The target was a DUF6673 domain-containing protein from Cellulosilyticum.

Target sequence: MIKVNDVELNFDVMDAVQLENYEAALLKVKNTNPAKGLSASGRIKEQCNVVKTFFDEACGAGTAEALFGDSYNYRTHYEAFESFINMISEETKKEQKAMDERVAKYTLNRAQRRAK

Starting minibinder, our first reference: MKKELFKEFLKLVKKNPKGSKKGLEELYKWLKKNNISPAEVELFIIQAKLFFAVFDVDISEFLNLFYEYYKEEEQ

Every verdict on binding came from a prediction, as did every structure; nothing was measured.

## Mutant 1: L50F

We begin with L50F, which scored about level with the reference and was not kept. The leucine, on binder helix 3, lay against target Q47, V51, Y78 and F81. Phenylalanine traded Y78 and a backbone hydrogen bond to target Y74 for target V29 and V50, so the gains and losses may have cancelled.

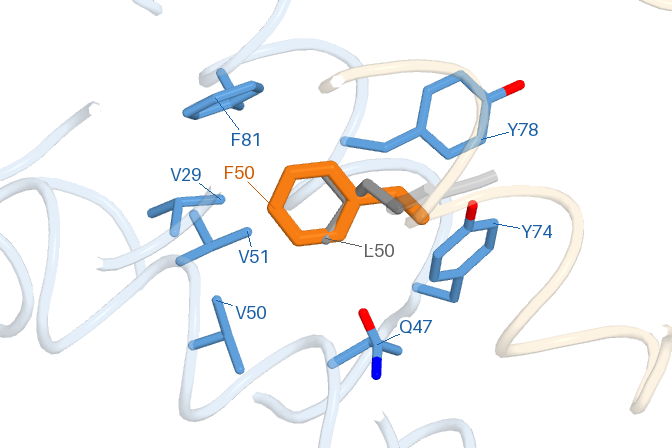
L50F near target V29, V51, Y78 and F81, with the old side chain gray, the new one orange and target residues blue. Each close-up shows one of several predicted models, with close polar atoms joined by dashes; some don't hold up in repeat predictions, and the text doesn't count them.

## Mutant 2: E42K/A53P/F55E

E42K/A53P/F55E was a far poorer predicted binder, and could not be placed reliably on the target. Binder E42 had formed a salt bridge with target K30, A53 had met target P34 and Q47, and F55 had grazed target R43. Lysine facing lysine, or proline disturbing the helix, might have hurt, but the swaps were not separated.

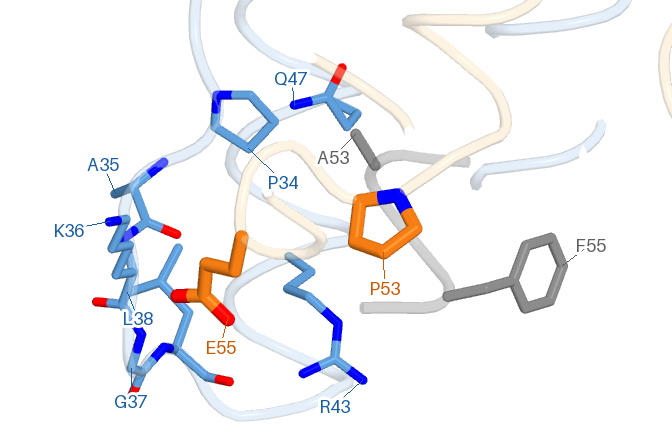
A53P and F55E laid onto the reference's pose, near target P34, R43 and Q47.

## Mutant 3: E42M/I46E/A53N

With E42M/I46E/A53N, the modelled interaction got much weaker, and no dependable arrangement emerged. Binder I46 had nestled among target L26, V29, K30 and F81. Burying a charge in that largely greasy patch was a plausible cost, though the other two swaps also altered interface residues.

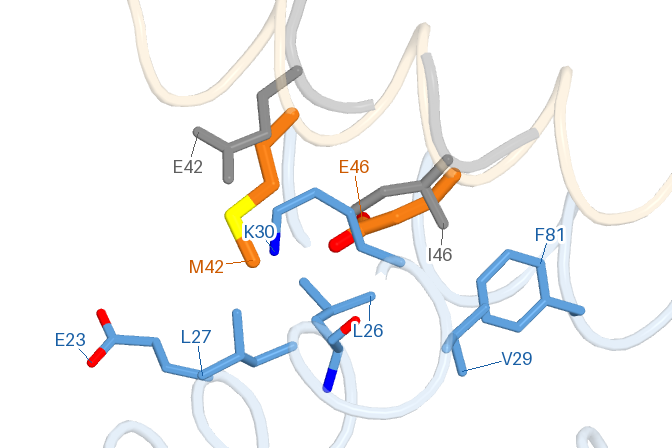
I46E and E42M beside target L26, V29, K30 and F81.

## Mutant 4: I46L/D56E/S60D

I46L/D56E/S60D scored below the reference. The swaps reshaped the hydrophobic side chain at binder position 46, lengthened a loop acid that had rested against target R43, and added an acid near target N33. The mutant's placement was too uncertain for contacts to explain the decline.

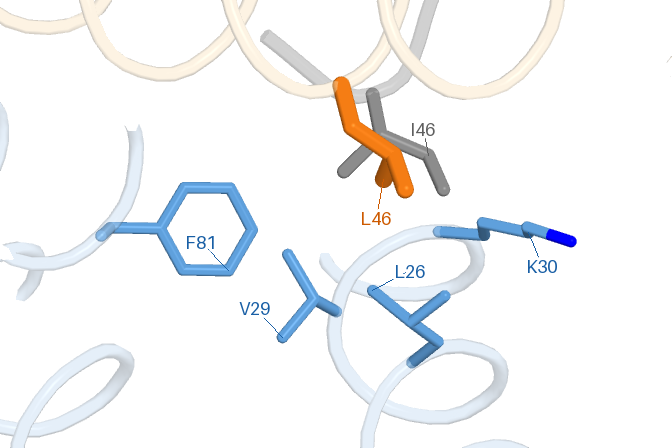
I46L among target L26, V29, K30 and F81.

## Mutant 5: V54P

V54P made the modelled interaction much stronger and became the reference. Near the end of binder helix 3, valine had touched target Q47 and Y74 and made a backbone hydrogen bond to target R43. Proline kept all of that while also fitting against target R43 and I44.

Nearby, binder V57 reached target P34 and K36, and binder S60 reached P34 too, although binder L43, L50 and D56 gave up contacts. Proline's ring restricts the backbone, so it may have shaped the helix end in a way that brought the following stretch toward the target.

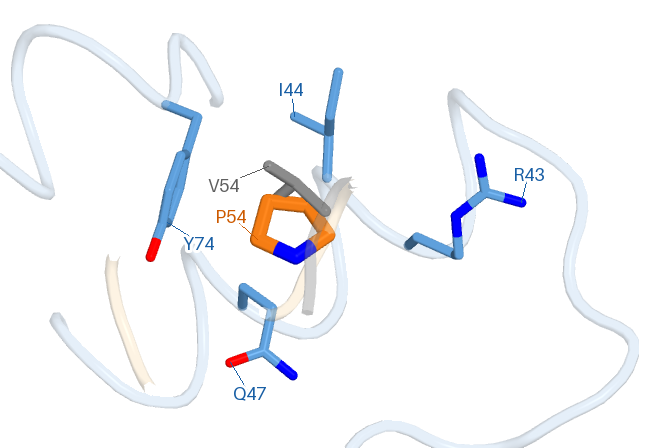
V54P with target R43, I44, Q47 and Y74.

## Mutant 6: Q47Y

Q47Y, on the binder, scored far below the new reference. Glutamine had leaned on target I85; tyrosine added target F81 and E82 and a hydrogen bond to N86. But look farther along the helix: binder L50 shifted from target V51 to V29, and binder P54 lost its close fit against target R43 and I44. The bulky ring may have levered those residues out of place.

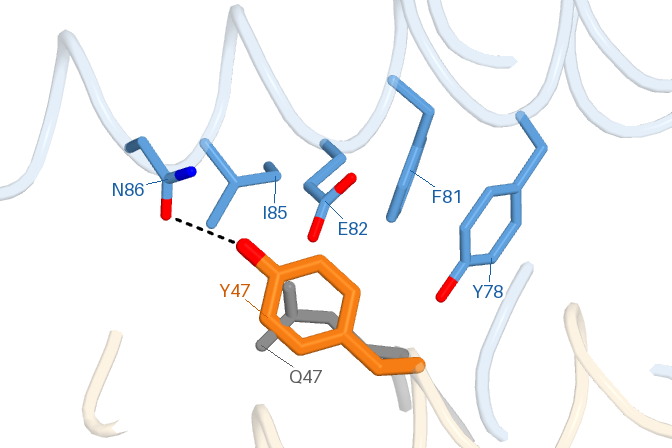
Binder Q47Y facing target F81, E82, I85 and N86.

## Mutant 7: K2I/E40D/F51P

Next came K2I/E40D/F51P, a much poorer predicted binder with no trustworthy placement. Binder K2 and E40 had only brushed target K93, whereas F51 had rested against target Y78. Proline there removed an aromatic ring and could have broken helix 3, making it the likeliest, though unproven, cause.

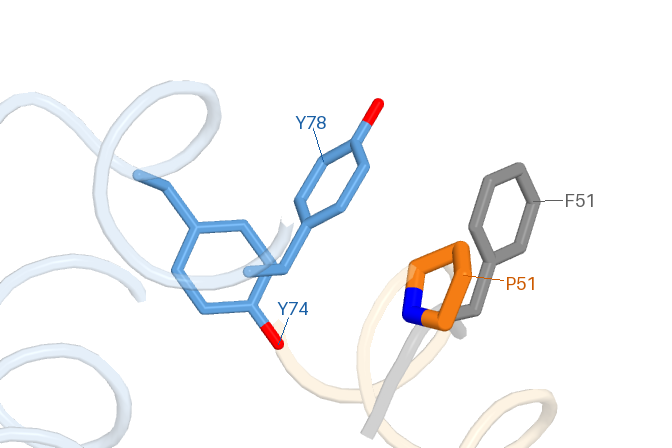
F51P next to target Y74 and Y78.

## Mutant 8: E25K/E42F/Q47A

E25K/E42F/Q47A scored above the reference and replaced it, carrying V54P along. At binder position 42, the salt bridge to target K30 gave way to a ring lying across target L26, L27 and K30. Leucines and the hydrocarbon stem of a lysine make a suitable surface for phenylalanine.

Binder A47 only skimmed the target, and K25, on helix 2, had no lasting contact. Binder M1 gained target I85 and N86, while binder L50 lost its backbone bond to target Y74. This mutant alone could not assign the credit.

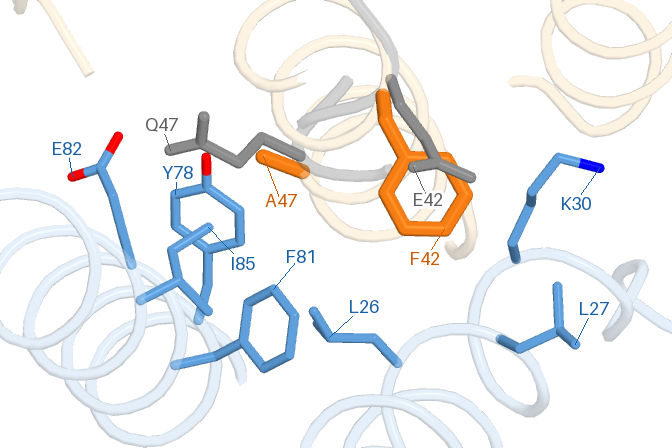
Q47A and E42F with target L26, L27, K30, F81 and I85.

## Mutant 9: L50F

On this reference, L50F made the modelled interaction far weaker. Leucine had sat among target V29, V50, V51, Y78 and F81. Phenylalanine left V29, V50 and F81 for target Q47, Y74 and H77, and binder M1, L43 and P54 shed contacts too. The same swap had been neutral earlier, suggesting that the revised interface had less room for a ring.

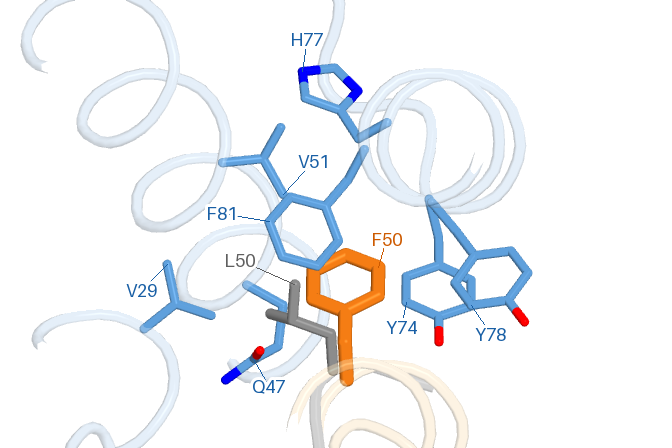
L50F amid target V29, Q47, Y74, H77 and F81.

## Mutant 10: F42E/A47Q/Y67F

F42E/A47Q/Y67F was a poorer predicted binder. The two reversions restored the salt bridge to target K30 and the contact with target I85, but binder position 42 lost target L26 and L27. Binder F67 touched K30 just as tyrosine had, which pointed, tentatively, to the reversions as the cause.

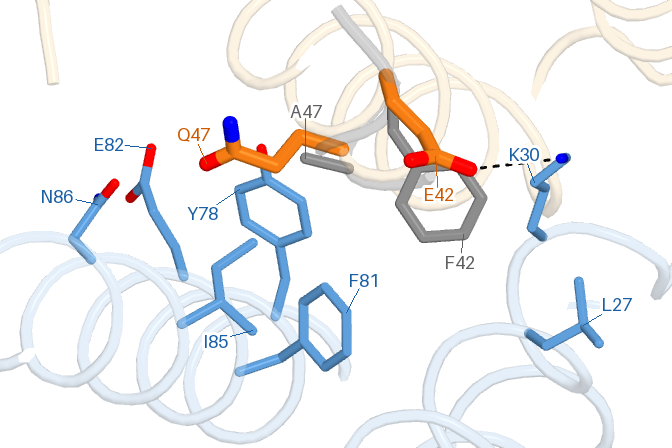
F42E and A47Q near target L27, K30, F81 and I85.

## Mutant 11: M1D/E40K/L50E

M1D/E40K/L50E scored far below the reference, leaving the binder's position unresolved. Glutamate at binder position 50 offered a charge to a pocket of valines and aromatic rings, probably a costly mismatch. Replacing binder M1, which had met target I85 and N86, may have contributed; binder E40 had lacked a steady partner.

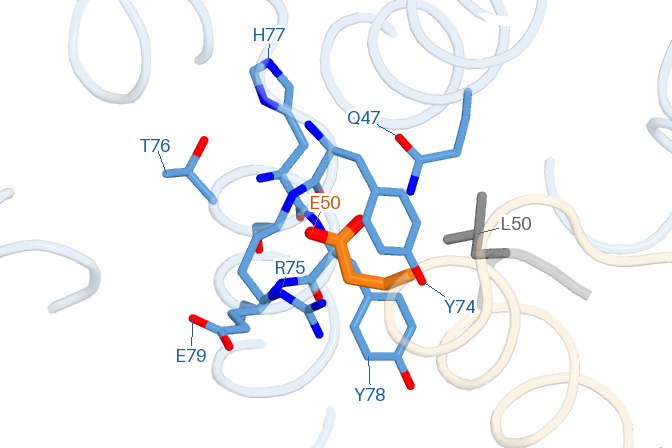
L50E overlaid on the reference's pose, near target Q47, Y74, H77 and Y78.

## Mutant 12: M1S/P54Y/Y67M

The modelled interaction got much weaker with M1S/P54Y/Y67M, and no convincing complex formed. Tyrosine may have been too large for proline's niche among target R43, I44, Q47 and Y74. However, the binder residues touching target I85 and K30 changed as well, so the cause stayed open.

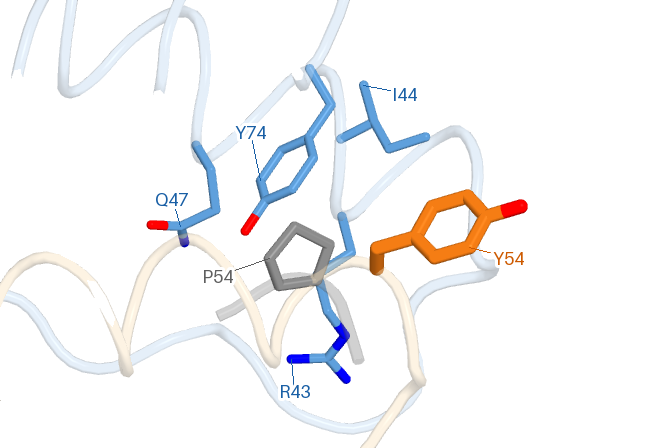
P54Y beside target R43, I44, Q47 and Y74.

## Mutant 13: F42D

F42D alone scored below the reference. Aspartate formed a salt bridge with target K30 but gave up the ring's contacts with target L26 and L27, and binder L43 lost L26 too. Covering this hydrophobic patch seemed to be worth more than pairing with the charge beside it.

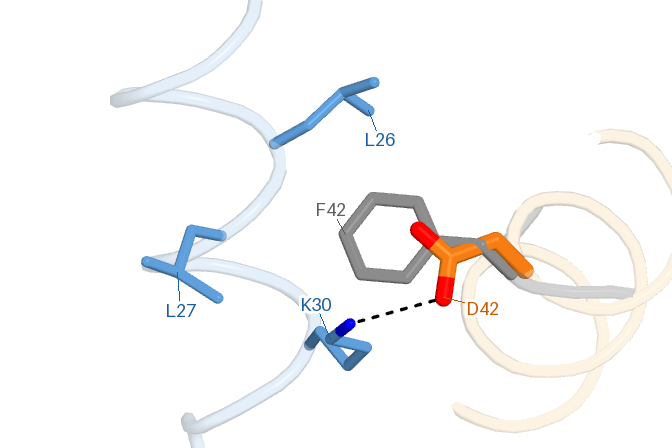
F42D facing target L26, L27 and K30.

## Mutant 14: P54V

Restoring valine with P54V gave a far poorer predicted binder. Valine retained target I44, Q47 and Y74 and the backbone bond to target R43, but no longer nestled against that arginine. Binder M1, L43 and L50 also lost contacts, though A53 gained some. Proline had now been favored in both directions, perhaps because it helped seat the whole helix.

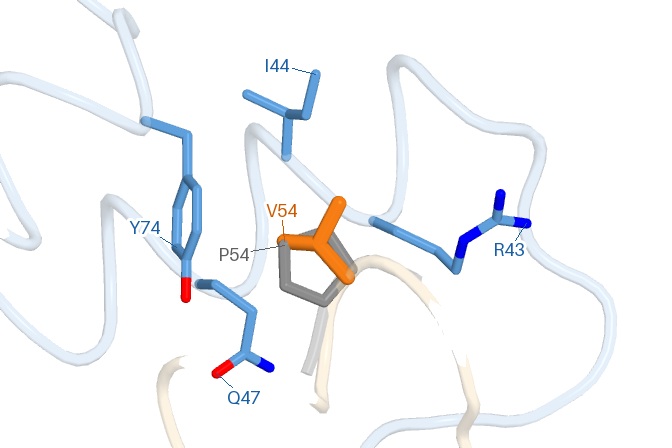
P54V among target R43, I44, Q47 and Y74.

## Mutant 15: F6I/P54Q/S60L

F6I/P54Q/S60L greatly weakened the modelled interaction. Binder Q54 kept target Y74 and the backbone bond but lost the snug fit against target R43, I44 and Q47. Binder L60 still touched target P34, without serine's hydrogen bond to target N33, and binder I6 settled against target E82. Either loss could have mattered, though the earlier single swaps made position 54 the main suspect.

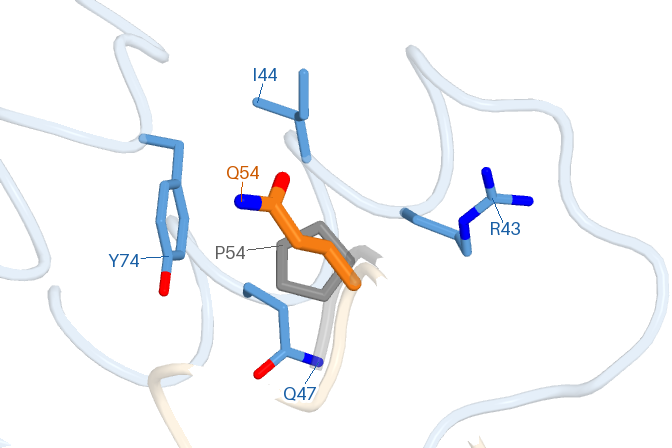
P54Q with target R43, I44, Q47 and Y74.

## Mutant 16: N64I

N64I scored below the reference. On binder helix 4, asparagine had made a hydrogen bond to N33 in a target loop. Isoleucine's side chain, with no polar group, only grazed that residue. The missing bond was a reasonable explanation, although contacts also shifted along binder helix 3.

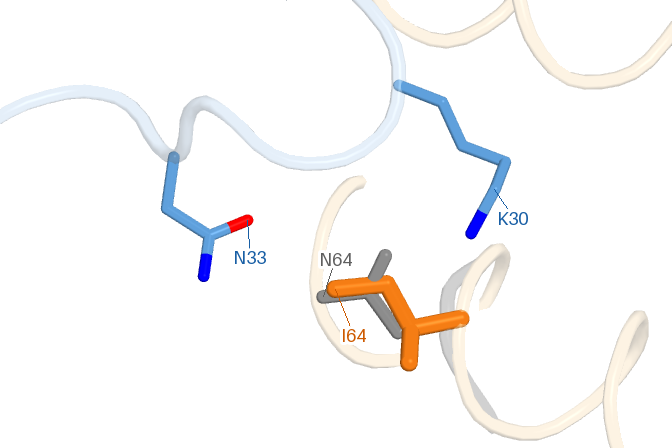
N64I near target K30 and N33.

## Mutant 17: A47M/S60K/Y67I

A47M/S60K/Y67I was a much poorer predicted binder and had no reliable placement. It put bulk back at binder position 47, removed the serine that bonded to target N33, and replaced the ring lying against target K30. Any of these might have hurt, and there were no dependable new contacts to decide among them.

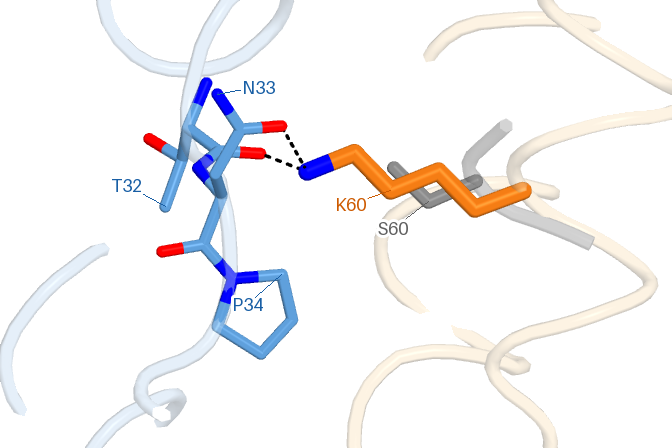
S60K beside target T32, N33 and P34.

## What the target wanted

The best design was mutant 8, carrying E25K/E42F/Q47A/V54P. It was a far better predicted binder than the start, with a confidently modelled interface.

Final sequence: MKKELFKEFLKLVKKNPKGSKKGLKELYKWLKKNNISPAEVFLFIIAAKLFFAPFDVDISEFLNLFYEYYKEEEQ

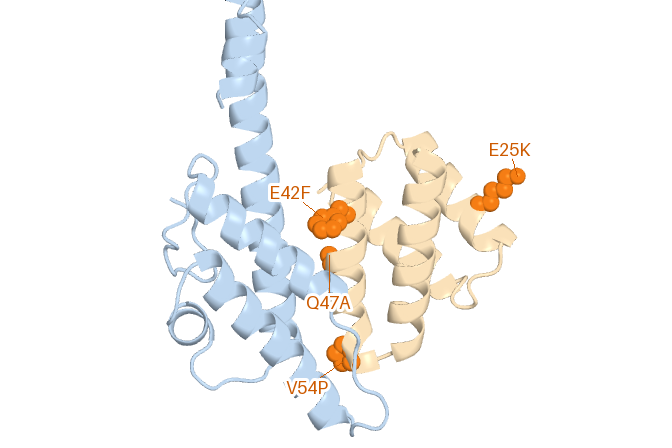
The final complex, with the target pale blue, the binder pale orange and the side chains changed by E25K/E42F/Q47A/V54P as orange spheres.

So what did the predictions favor? Binder helix 3 carried the core of the interface. The clearest preference was for proline at position 54, against target R43, I44, Q47 and Y74. In the final setting, position 50 favored leucine over phenylalanine in the pocket of target V29, V50, V51, Y78 and F81. Position 42 favored phenylalanine over an acid, covering target L26, L27 and K30. Binder I46 and F51 supplied further hydrophobic contact, though they were changed only alongside other residues.

At the edge, the predictions favored polar partners for target N33: binder N64 and, less certainly, S60. A small residue appeared to suit binder position 47, although alanine was never tested alone. The things to avoid were bulk at 47 and, on the weaker evidence of combined swaps, charges at 46 or 50 and proline at 51 or 53.